The target is a DUF1905 domain-containing protein from Actinomycetes. Its site is a sheet of strands bearing the aromatic residues tryptophan, tyrosine and phenylalanine, with loops around the rim.

Target sequence: MIGIGLAVEFRTGCEGLGSVVVEWAFDGEVIEWRGPAPYFFVAMPEADSAELKEEARSLIYWGQIPVLVIIGGTEFRTALFPRGGRYLVPLKDAVRHAESIGEGDTVAVVLRPAPKGS

The starting design is a helical minibinder of 94 residues: GPEEERKFMQEVLPHLEELADNPSKMKRVMEDDVKAAVAGIQANILVSYYYLARKEKNQKEIERIEKVIPVLIENFEKYGRKKDAEMLKKALAQ

Predicted complex (target, then binder):
């Protein structure tokens, strides 16, 4: 399986070279973690995870990477959790309900490292 | 697989130990809504690991976890994260 992190360059207006924003876009599987209460994650493909880990190495905190995530019409901040060569995107209940997401679904995800609160 | 799941659960413990042992870091984490929510997720995973350690009678890991949980409860309550604190209290009560 080839997971592709989509590195996107943005140029701001006509003033010349703008800032570069590196974002990943992928389809991810929704996984349920059955802890004391169920919790849900979206699994980032392995190749995308490896690429993001290299790009955001300086931002890793406790093995986690702070990110800004967009799923459907919902934008939220969280941190990626490493698991078996993949990063997991936590989905709090509000996000899942807003986007009608359930276990086993495949969802389109766009995310980027976001070390400061956005 | 089963080893992947164990490693996933095990990984949160050293992070939470560091948090429990470092008051300034605890303050920084709990004052940031996103970081505090992530700590709550880590605590949820820790409870799963606690139950696994108890099932396996792994006394060393049980003792490590039991030192961390009370500190987390105190801080989750202090910063208004009652659901996280109650989850941890229930885990200790069993």
């Amino acid at each position: 399986m080839i997971g592709i992190g989509l590195a996107v360059e943005f140029r701001t207006g006509c003033e010349g070279l703008g800032s570069v924003v590196v974002e990943w876009a992928f389809d991810g599987e929704v996984i349920e973690w059955r802890g004391p209460a169920p919790y849900f994650f979206v699994a980032m493909p392995e190749a995308d995870s490896a690429e993001l880990k290299e790009e955001a190495r300086s931002l890793i905190y406790w093995g986690q990477i702070p990110v800004l995530v967009i799923i459907g019409g919902t934008e939220f901040r969280t941190a990626l959790f490493p698991r078996g060569g993949r990063y997991l995107v936590p989905l709090k209940d509000a996000v899942r309900h807003a986007e009608s997401i359930g276990e086993g679904d495949t969802v389109a995800v766009v995310l980027r490292p976001a070390p400061k609160g956005s | 697989g089963p080893e992947e799941e164990r490693k996933f659960m095990q990984e949160v413990l050293p992070h939470l130990e560091e948090l429990a042992d470092n008051p300034s870091k605890m303050k920084r984490v709990m004052e940031d809504d996103v970081k505090a929510a992530v700590a709550g997720i880590q605590a949820n995973i820790l409870v799963s690991y606690y139950y696994l350690a108890r099932k396996e009678k792994n006394q060393k890991e049980i003792e490590r976890i039991e030192k961390v949980i009370p500190v987390l409860i105190e801080n989750f309550e202090k910063y208004g994260r009652k659901k996280d604190a109650e989850m941890l209290k229930k885990a200790l009560a069993q």

Binder helix 3 lies across the sheet, setting V38 and I41 against target F81 and reaching the target's P36 loop with N44. Helix 1 covers target W33 and R83, while helix 2 meets a target loop carrying Y61 and W62. Each trial edits the working design, the best binder so far. All structures and binding changes here come from computational prediction, with nothing measured in the lab.

## Trial 1: Position 8

Does changing F to I at position 8 sacrifice binding strength?

Prediction: Yes, a great deal. Binder F8 nestles among target W33, F81, R83 and L88, whereas the variant cannot be placed on the target with confidence. Isoleucine branches close to the backbone and may fit this spot poorly. F8 stays.

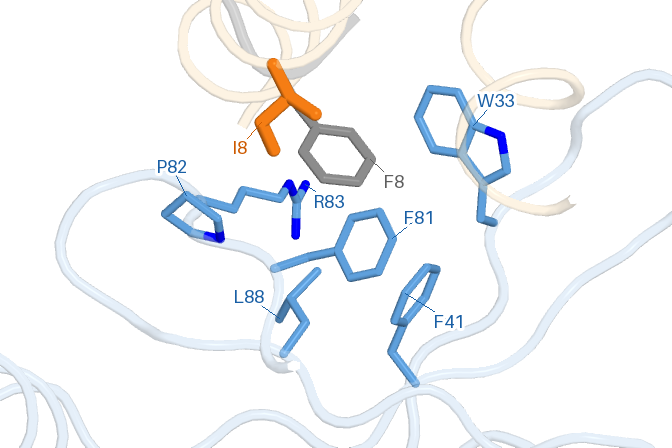
F to I at binder position 8, overlaid on the earlier pose near target W33, F81, R83 and L88, with the old side chain gray, the new one orange and target residues blue. Here and below, any dashes link polar atoms that lie close in one sampled model; only those that persist from model to model count as bonds in the text.

## Trial 2: Position 4

In terms of binding, is E to Q at position 4 an improvement or a regression?

Prediction: Neither; it performs on par. Binder E4 touches target R83 and G84, while glutamine touches only G84. A negative charge beside that arginine seems to add little, and the edit is not kept.

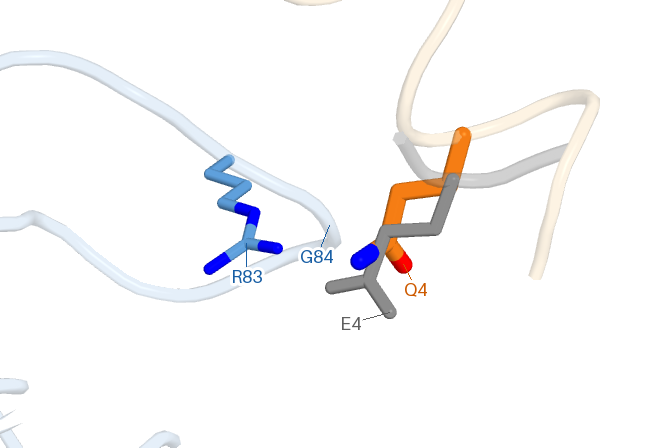
E to Q at binder position 4, beside target R83 and G84.

## Trial 3: Position 25

Does K to D at position 25 strengthen binding to the target?

Prediction: No, binding stays about the same. Binder K25 lies against target Y61 and W62. The shorter aspartate leaves W62 but keeps hold of Y61 and hydrogen-bonds to it, while binder L16 and R28 also reach this loop. The gains and losses may cancel, and the working design is unchanged.

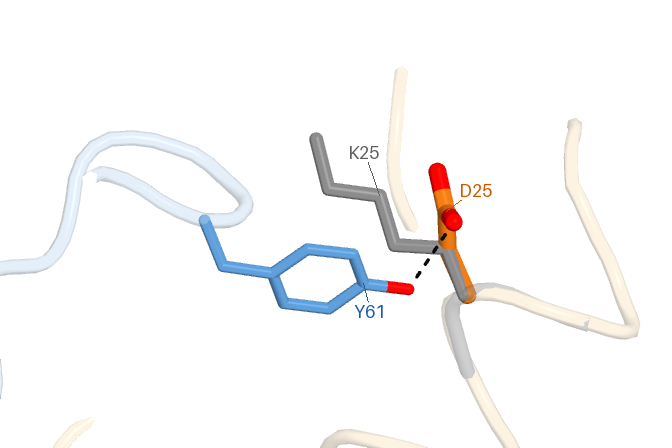
K to D at binder position 25 beside target Y61, with the old binder overlaid on the new pose.

## Trial 4: Position 74

Does E to K at position 74 cost binding strength?

Prediction: No, strength is preserved. This position is on binder helix 4, and neither side chain makes lasting contact with the target, which probably explains why reversing the charge matters so little. E74 stays.

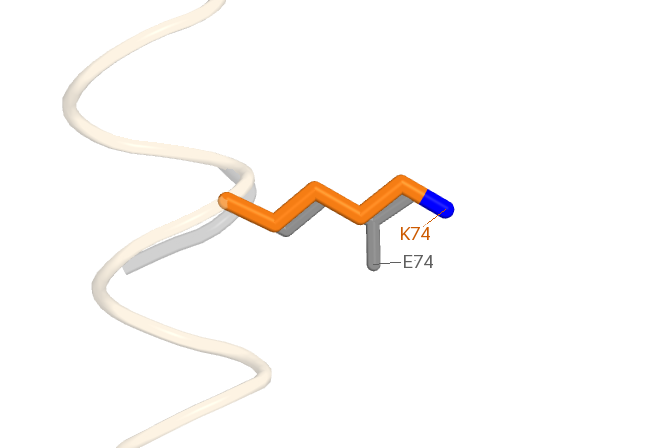
E to K at binder position 74, with no target residue near enough to draw.

## Trial 5: Position 5

Is E to L at position 5 an improvement or a regression for binding?

Prediction: A large regression. Binder E5, on helix 1, rests against target W33, and with leucine no reliable complex emerges. A greasy side chain might seem a natural partner for tryptophan, and the contacts do not explain the loss. E5 stays.

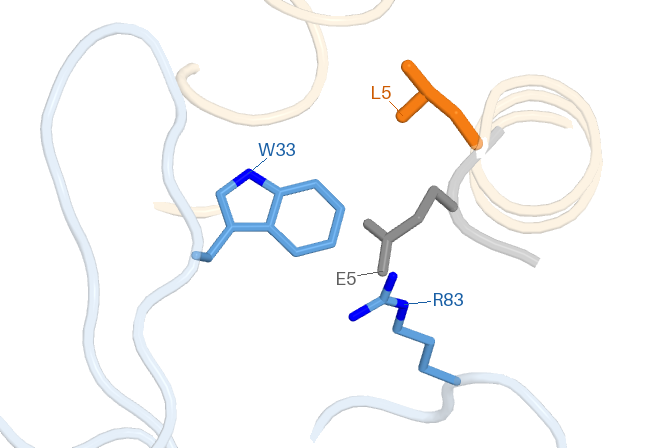
E to L at binder position 5, near target W33 and R83.

## Trial 6: Positions 15 and 41

Do H to Y at position 15 and I to R at position 41 strengthen binding?

Prediction: No, binding gets weaker. Binder Y15 stays against target W62, as histidine does, and adds target P82. Binder R41 keeps isoleucine's contacts with target Y39 and P90 but loses F81. A charge in this hydrophobic patch is a plausible cost, though the two edits cannot be separated. Both are dropped.

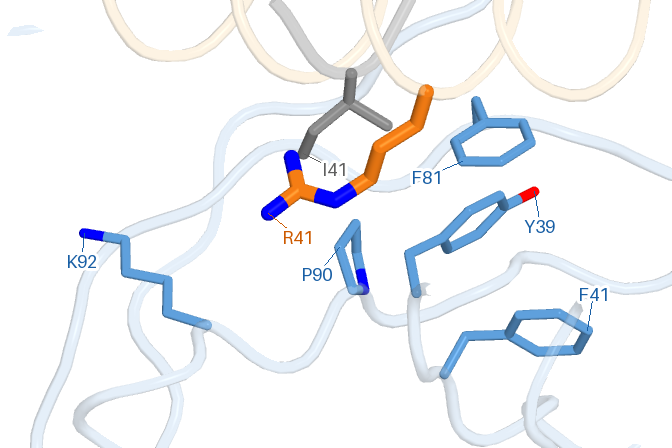
I to R at binder position 41, among target Y39, F41, F81 and P90.

## Trial 7: Positions 4 and 44

Do E to T at position 4 and N to Y at position 44 sacrifice binding strength?

Prediction: Yes, heavily. In the working design, binder E4 touches target R83 and G84, while binder N44 sits against target P36 and hydrogen-bonds to the backbone of A37. The variant has no trustworthy placement. Tyrosine may be unable to reproduce that close fit to the loop, but either edit could contribute, and neither is kept.

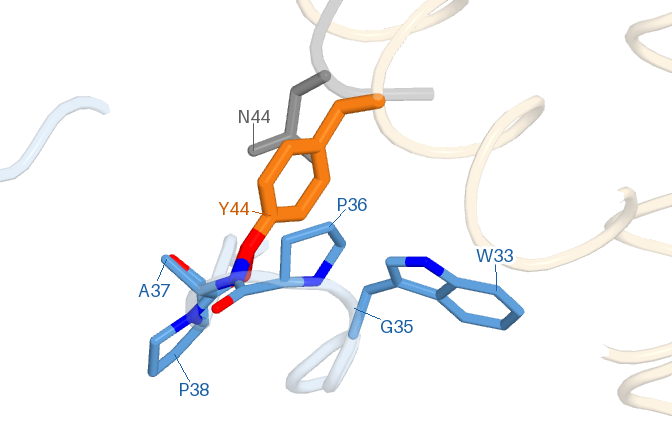
N to Y at binder position 44, near target W33, P36 and A37.

## Trial 8: Position 8

For binding, is F to G at position 8 an improvement or a regression?

Prediction: Neither; it comes out level. Glycine gives up the ring's contacts with target W33, F81 and L88 and only grazes R83. Binder E11 now touches target R83 and hydrogen-bonds to the backbone of G84, perhaps compensating. The ring appears dispensable, so isoleucine's trouble in trial 1 may lie in its own shape. The working design keeps F8.

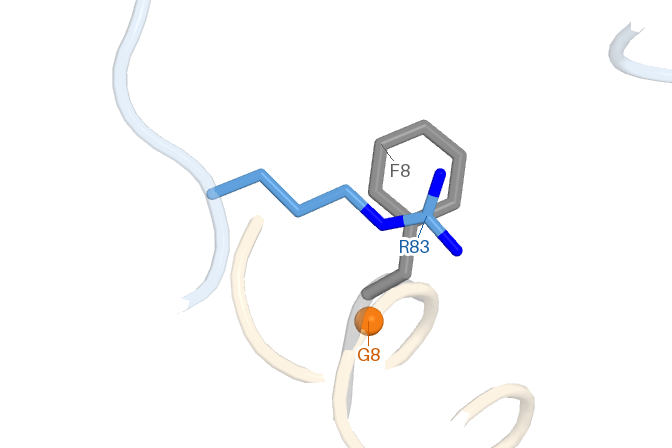
F to G at binder position 8 near target R83, with the old binder overlaid on the new pose.

## Trial 9: Positions 34 and 82

Do V to Q at position 34 and K to T at position 82 strengthen binding?

Prediction: Yes, they strengthen it. Binder Q34, on helix 3, meets target R77 and T78 just as valine does, and position 82, on helix 5, has no stable target contact either way. Elsewhere, binder L16 and R28 settle against target W62 and Y61, while other contacts disappear. Nothing here clearly explains the gain or assigns it to one edit. Both enter the working design.

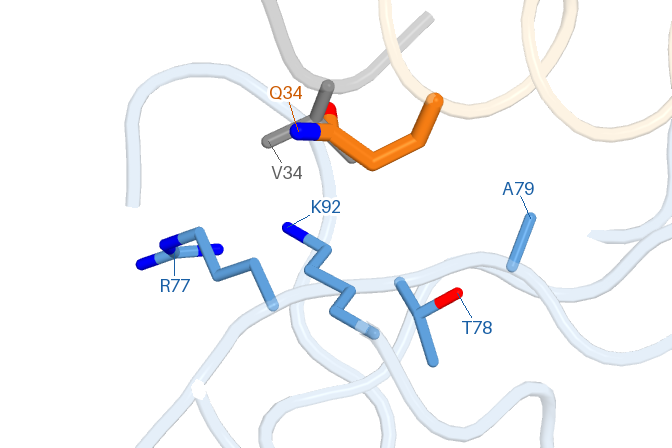
V to Q at binder position 34, near target R77, T78 and K92.

## Trial 10: Position 44

Does N to L at position 44 give up binding strength?

Prediction: Yes, by a wide margin. Leucine still touches target P36 but loses asparagine's contact with Y39 and its hydrogen bond to the A37 backbone. The side chains are similar in size, so the polar amide is probably what matters: it can satisfy a backbone group that a hydrocarbon cannot. N44 stays.

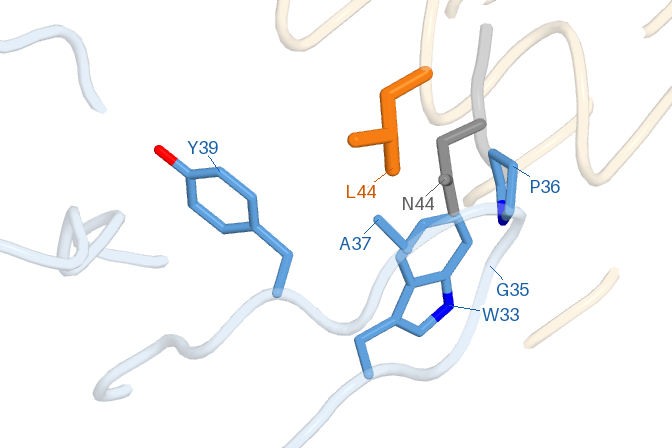
N to L at binder position 44, beside target P36, A37 and Y39.

## Trial 11: Positions 5 and 28

Is E to L at position 5, with R to Q at position 28, a binding improvement or a regression?

Prediction: A steep regression. Binder L5 still touches target W33, though binder M9 no longer does. Binder Q28 keeps arginine's contact with target Y61 and adds a hydrogen bond. These modest shifts hardly explain the drop, but trial 5 makes the leucine the likelier cause. Neither edit is kept.

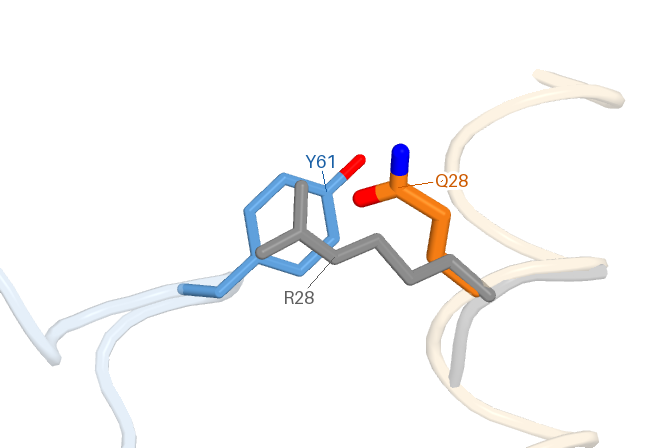
R to Q at binder position 28, beside target Y61.

## Trial 12: Positions 39 and 42

Do A to L at position 39 and Q to R at position 42 strengthen binding?

Prediction: No, binding gets much weaker. On binder helix 3, A39 touches target W62, and Q42 touches target W62 and F81. With both enlarged, the binder's placement becomes uncertain. Crowding or the added charge could be responsible, and both edits are dropped.

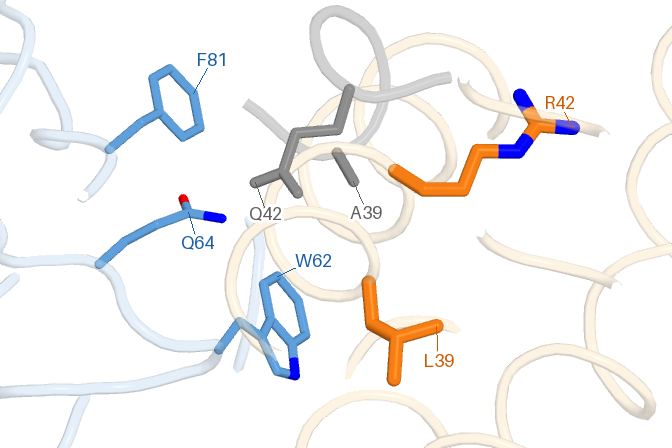
A to L at binder position 39 and Q to R at position 42, near target W62, Q64 and F81.

## Trial 13: Position 25

Does K to M at position 25 sacrifice binding strength?

Prediction: No, strength improves. Methionine lies against target Y61 and W62 as lysine does, and binder E11 gains a hydrogen bond to the backbone of target G84. Since lysine and aspartate fare alike here, these rings may prefer a flexible, nonpolar chain to either charge. M25 joins the working design.

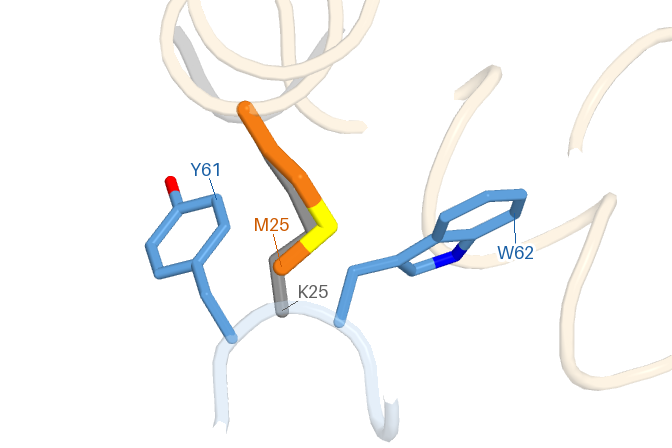
K to M at binder position 25, beside target Y61 and W62.

## Trial 14: Position 41

In binding terms, is I to M at position 41 an improvement or a regression?

Prediction: A regression. Both side chains reach target Y39, F41, F81 and P90. With methionine, however, binder Q42 loses target W62 and F81, and binder E11 loses its hydrogen bond. The more compact, rigid isoleucine may seat the helix better, and it stays.

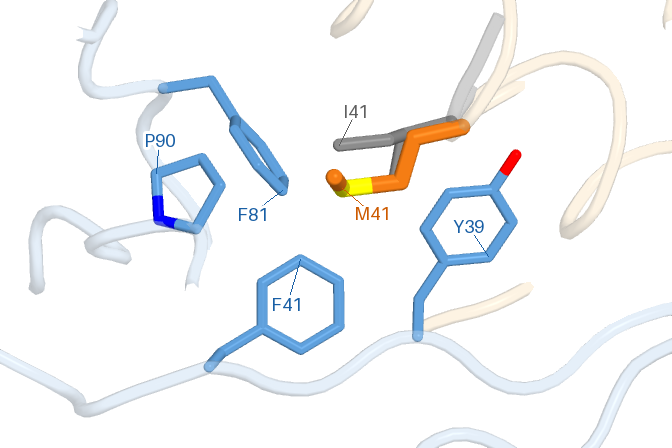
I to M at binder position 41, among target Y39, F41, F81 and P90.

## Trial 15: Position 15

Does H to R at position 15 strengthen binding?

Prediction: Yes, binding is stronger. The binder's backbone here hydrogen-bonds to target W62 with either residue. Arginine also lies against target W62 and P82 and hydrogen-bonds to the P82 backbone. Its long stem and polar tip seem well suited to spanning the two, and R15 is carried forward.

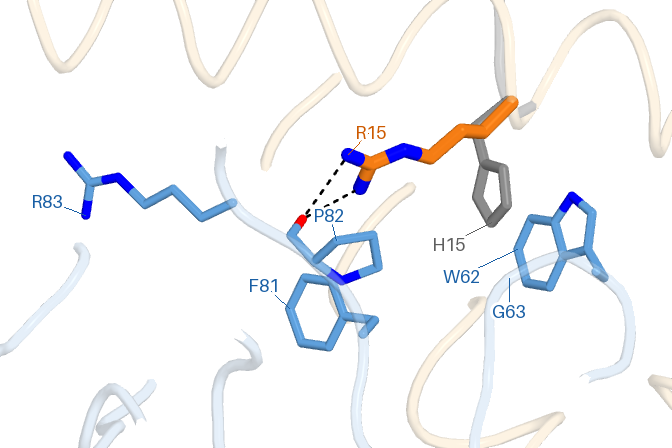
H to R at binder position 15, near target W62, F81, P82 and R83.

## Trial 16: Position 34

Does Q to V at position 34 sacrifice binding strength?

Prediction: No, strength holds. Valine keeps the contacts with target R77 and T78 but lacks the hydrogen bond that glutamine now makes to target K92, so that bond seems to count for little. The gain in trial 9 may owe something to binder T82, or glutamine may matter only in that earlier design. Q34 stays.

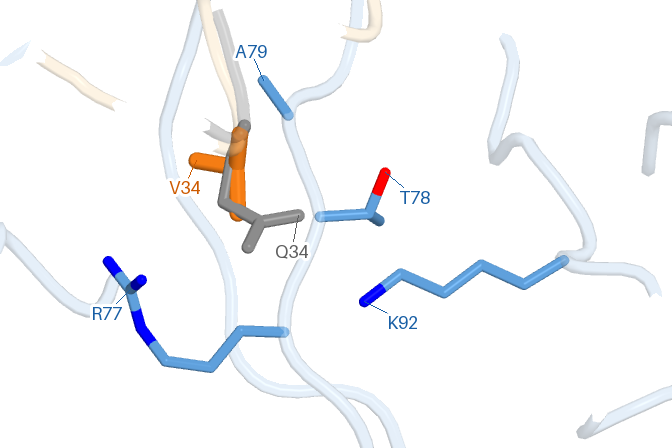
Q to V at binder position 34, near target R77, T78 and K92.

## Trial 17: Position 44

Is N to F at position 44 an improvement or a regression in binding?

Prediction: A large regression. Phenylalanine touches target W33 and Y39 but loses P36 and the hydrogen bond to the A37 backbone. The binder shifts, its E5 leaving target W33 and its F8 leaving target R83 and L88. As with leucine, hydrophobic contact apparently cannot replace the amide. N44 stays.

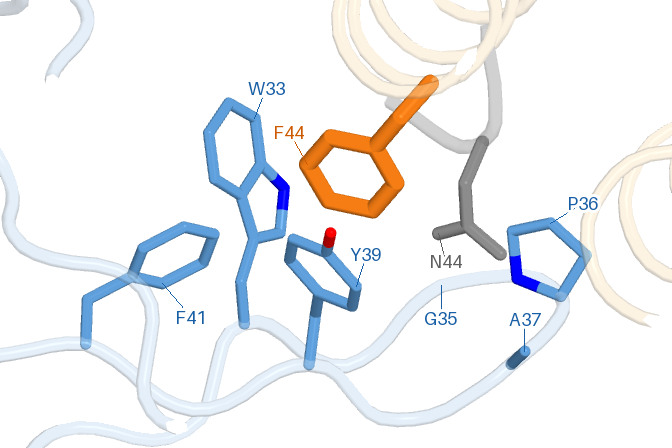
N to F at binder position 44, near target W33, P36, A37 and Y39.

## What the target wants

The best design carries H to R at position 15, K to M at position 25, V to Q at position 34 and K to T at position 82. It is predicted to bind far better than the start, with a confidently modelled interface.

Final sequence: GPEEERKFMQEVLPRLEELADNPSMMKRVMEDDQKAAVAGIQANILVSYYYLARKEKNQKEIERIEKVIPVLIENFEKYGRTKDAEMLKKALAQ

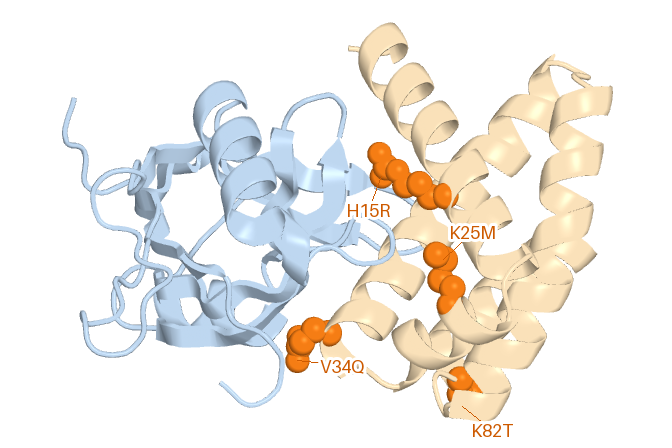
The final complex, with the target pale blue, the binder pale orange and the side chains that differ from the start as orange spheres.

On helix 3, the predictions favor asparagine at binder position 44, where it hydrogen-bonds to the backbone of target A37, and a compact hydrophobic side chain, isoleucine, at position 41 over target Y39, F41, F81 and P90. Around the target's Y61 and W62 loop, they favor nonpolar methionine at binder position 25 and a long hydrogen-bond donor, arginine, at position 15, reaching to target P82.

Beside target W33, binder position 5 is predicted to do much better with glutamate than leucine, and position 8 accepts phenylalanine or glycine but not isoleucine. Binder positions 4, 34 and 74 tolerate the single edits tried. The predictions argue against hydrophobic or aromatic residues at position 44 and methionine at 41. On the weaker evidence of paired edits, they also discourage arginine at 41 and enlarging positions 39 and 42 together.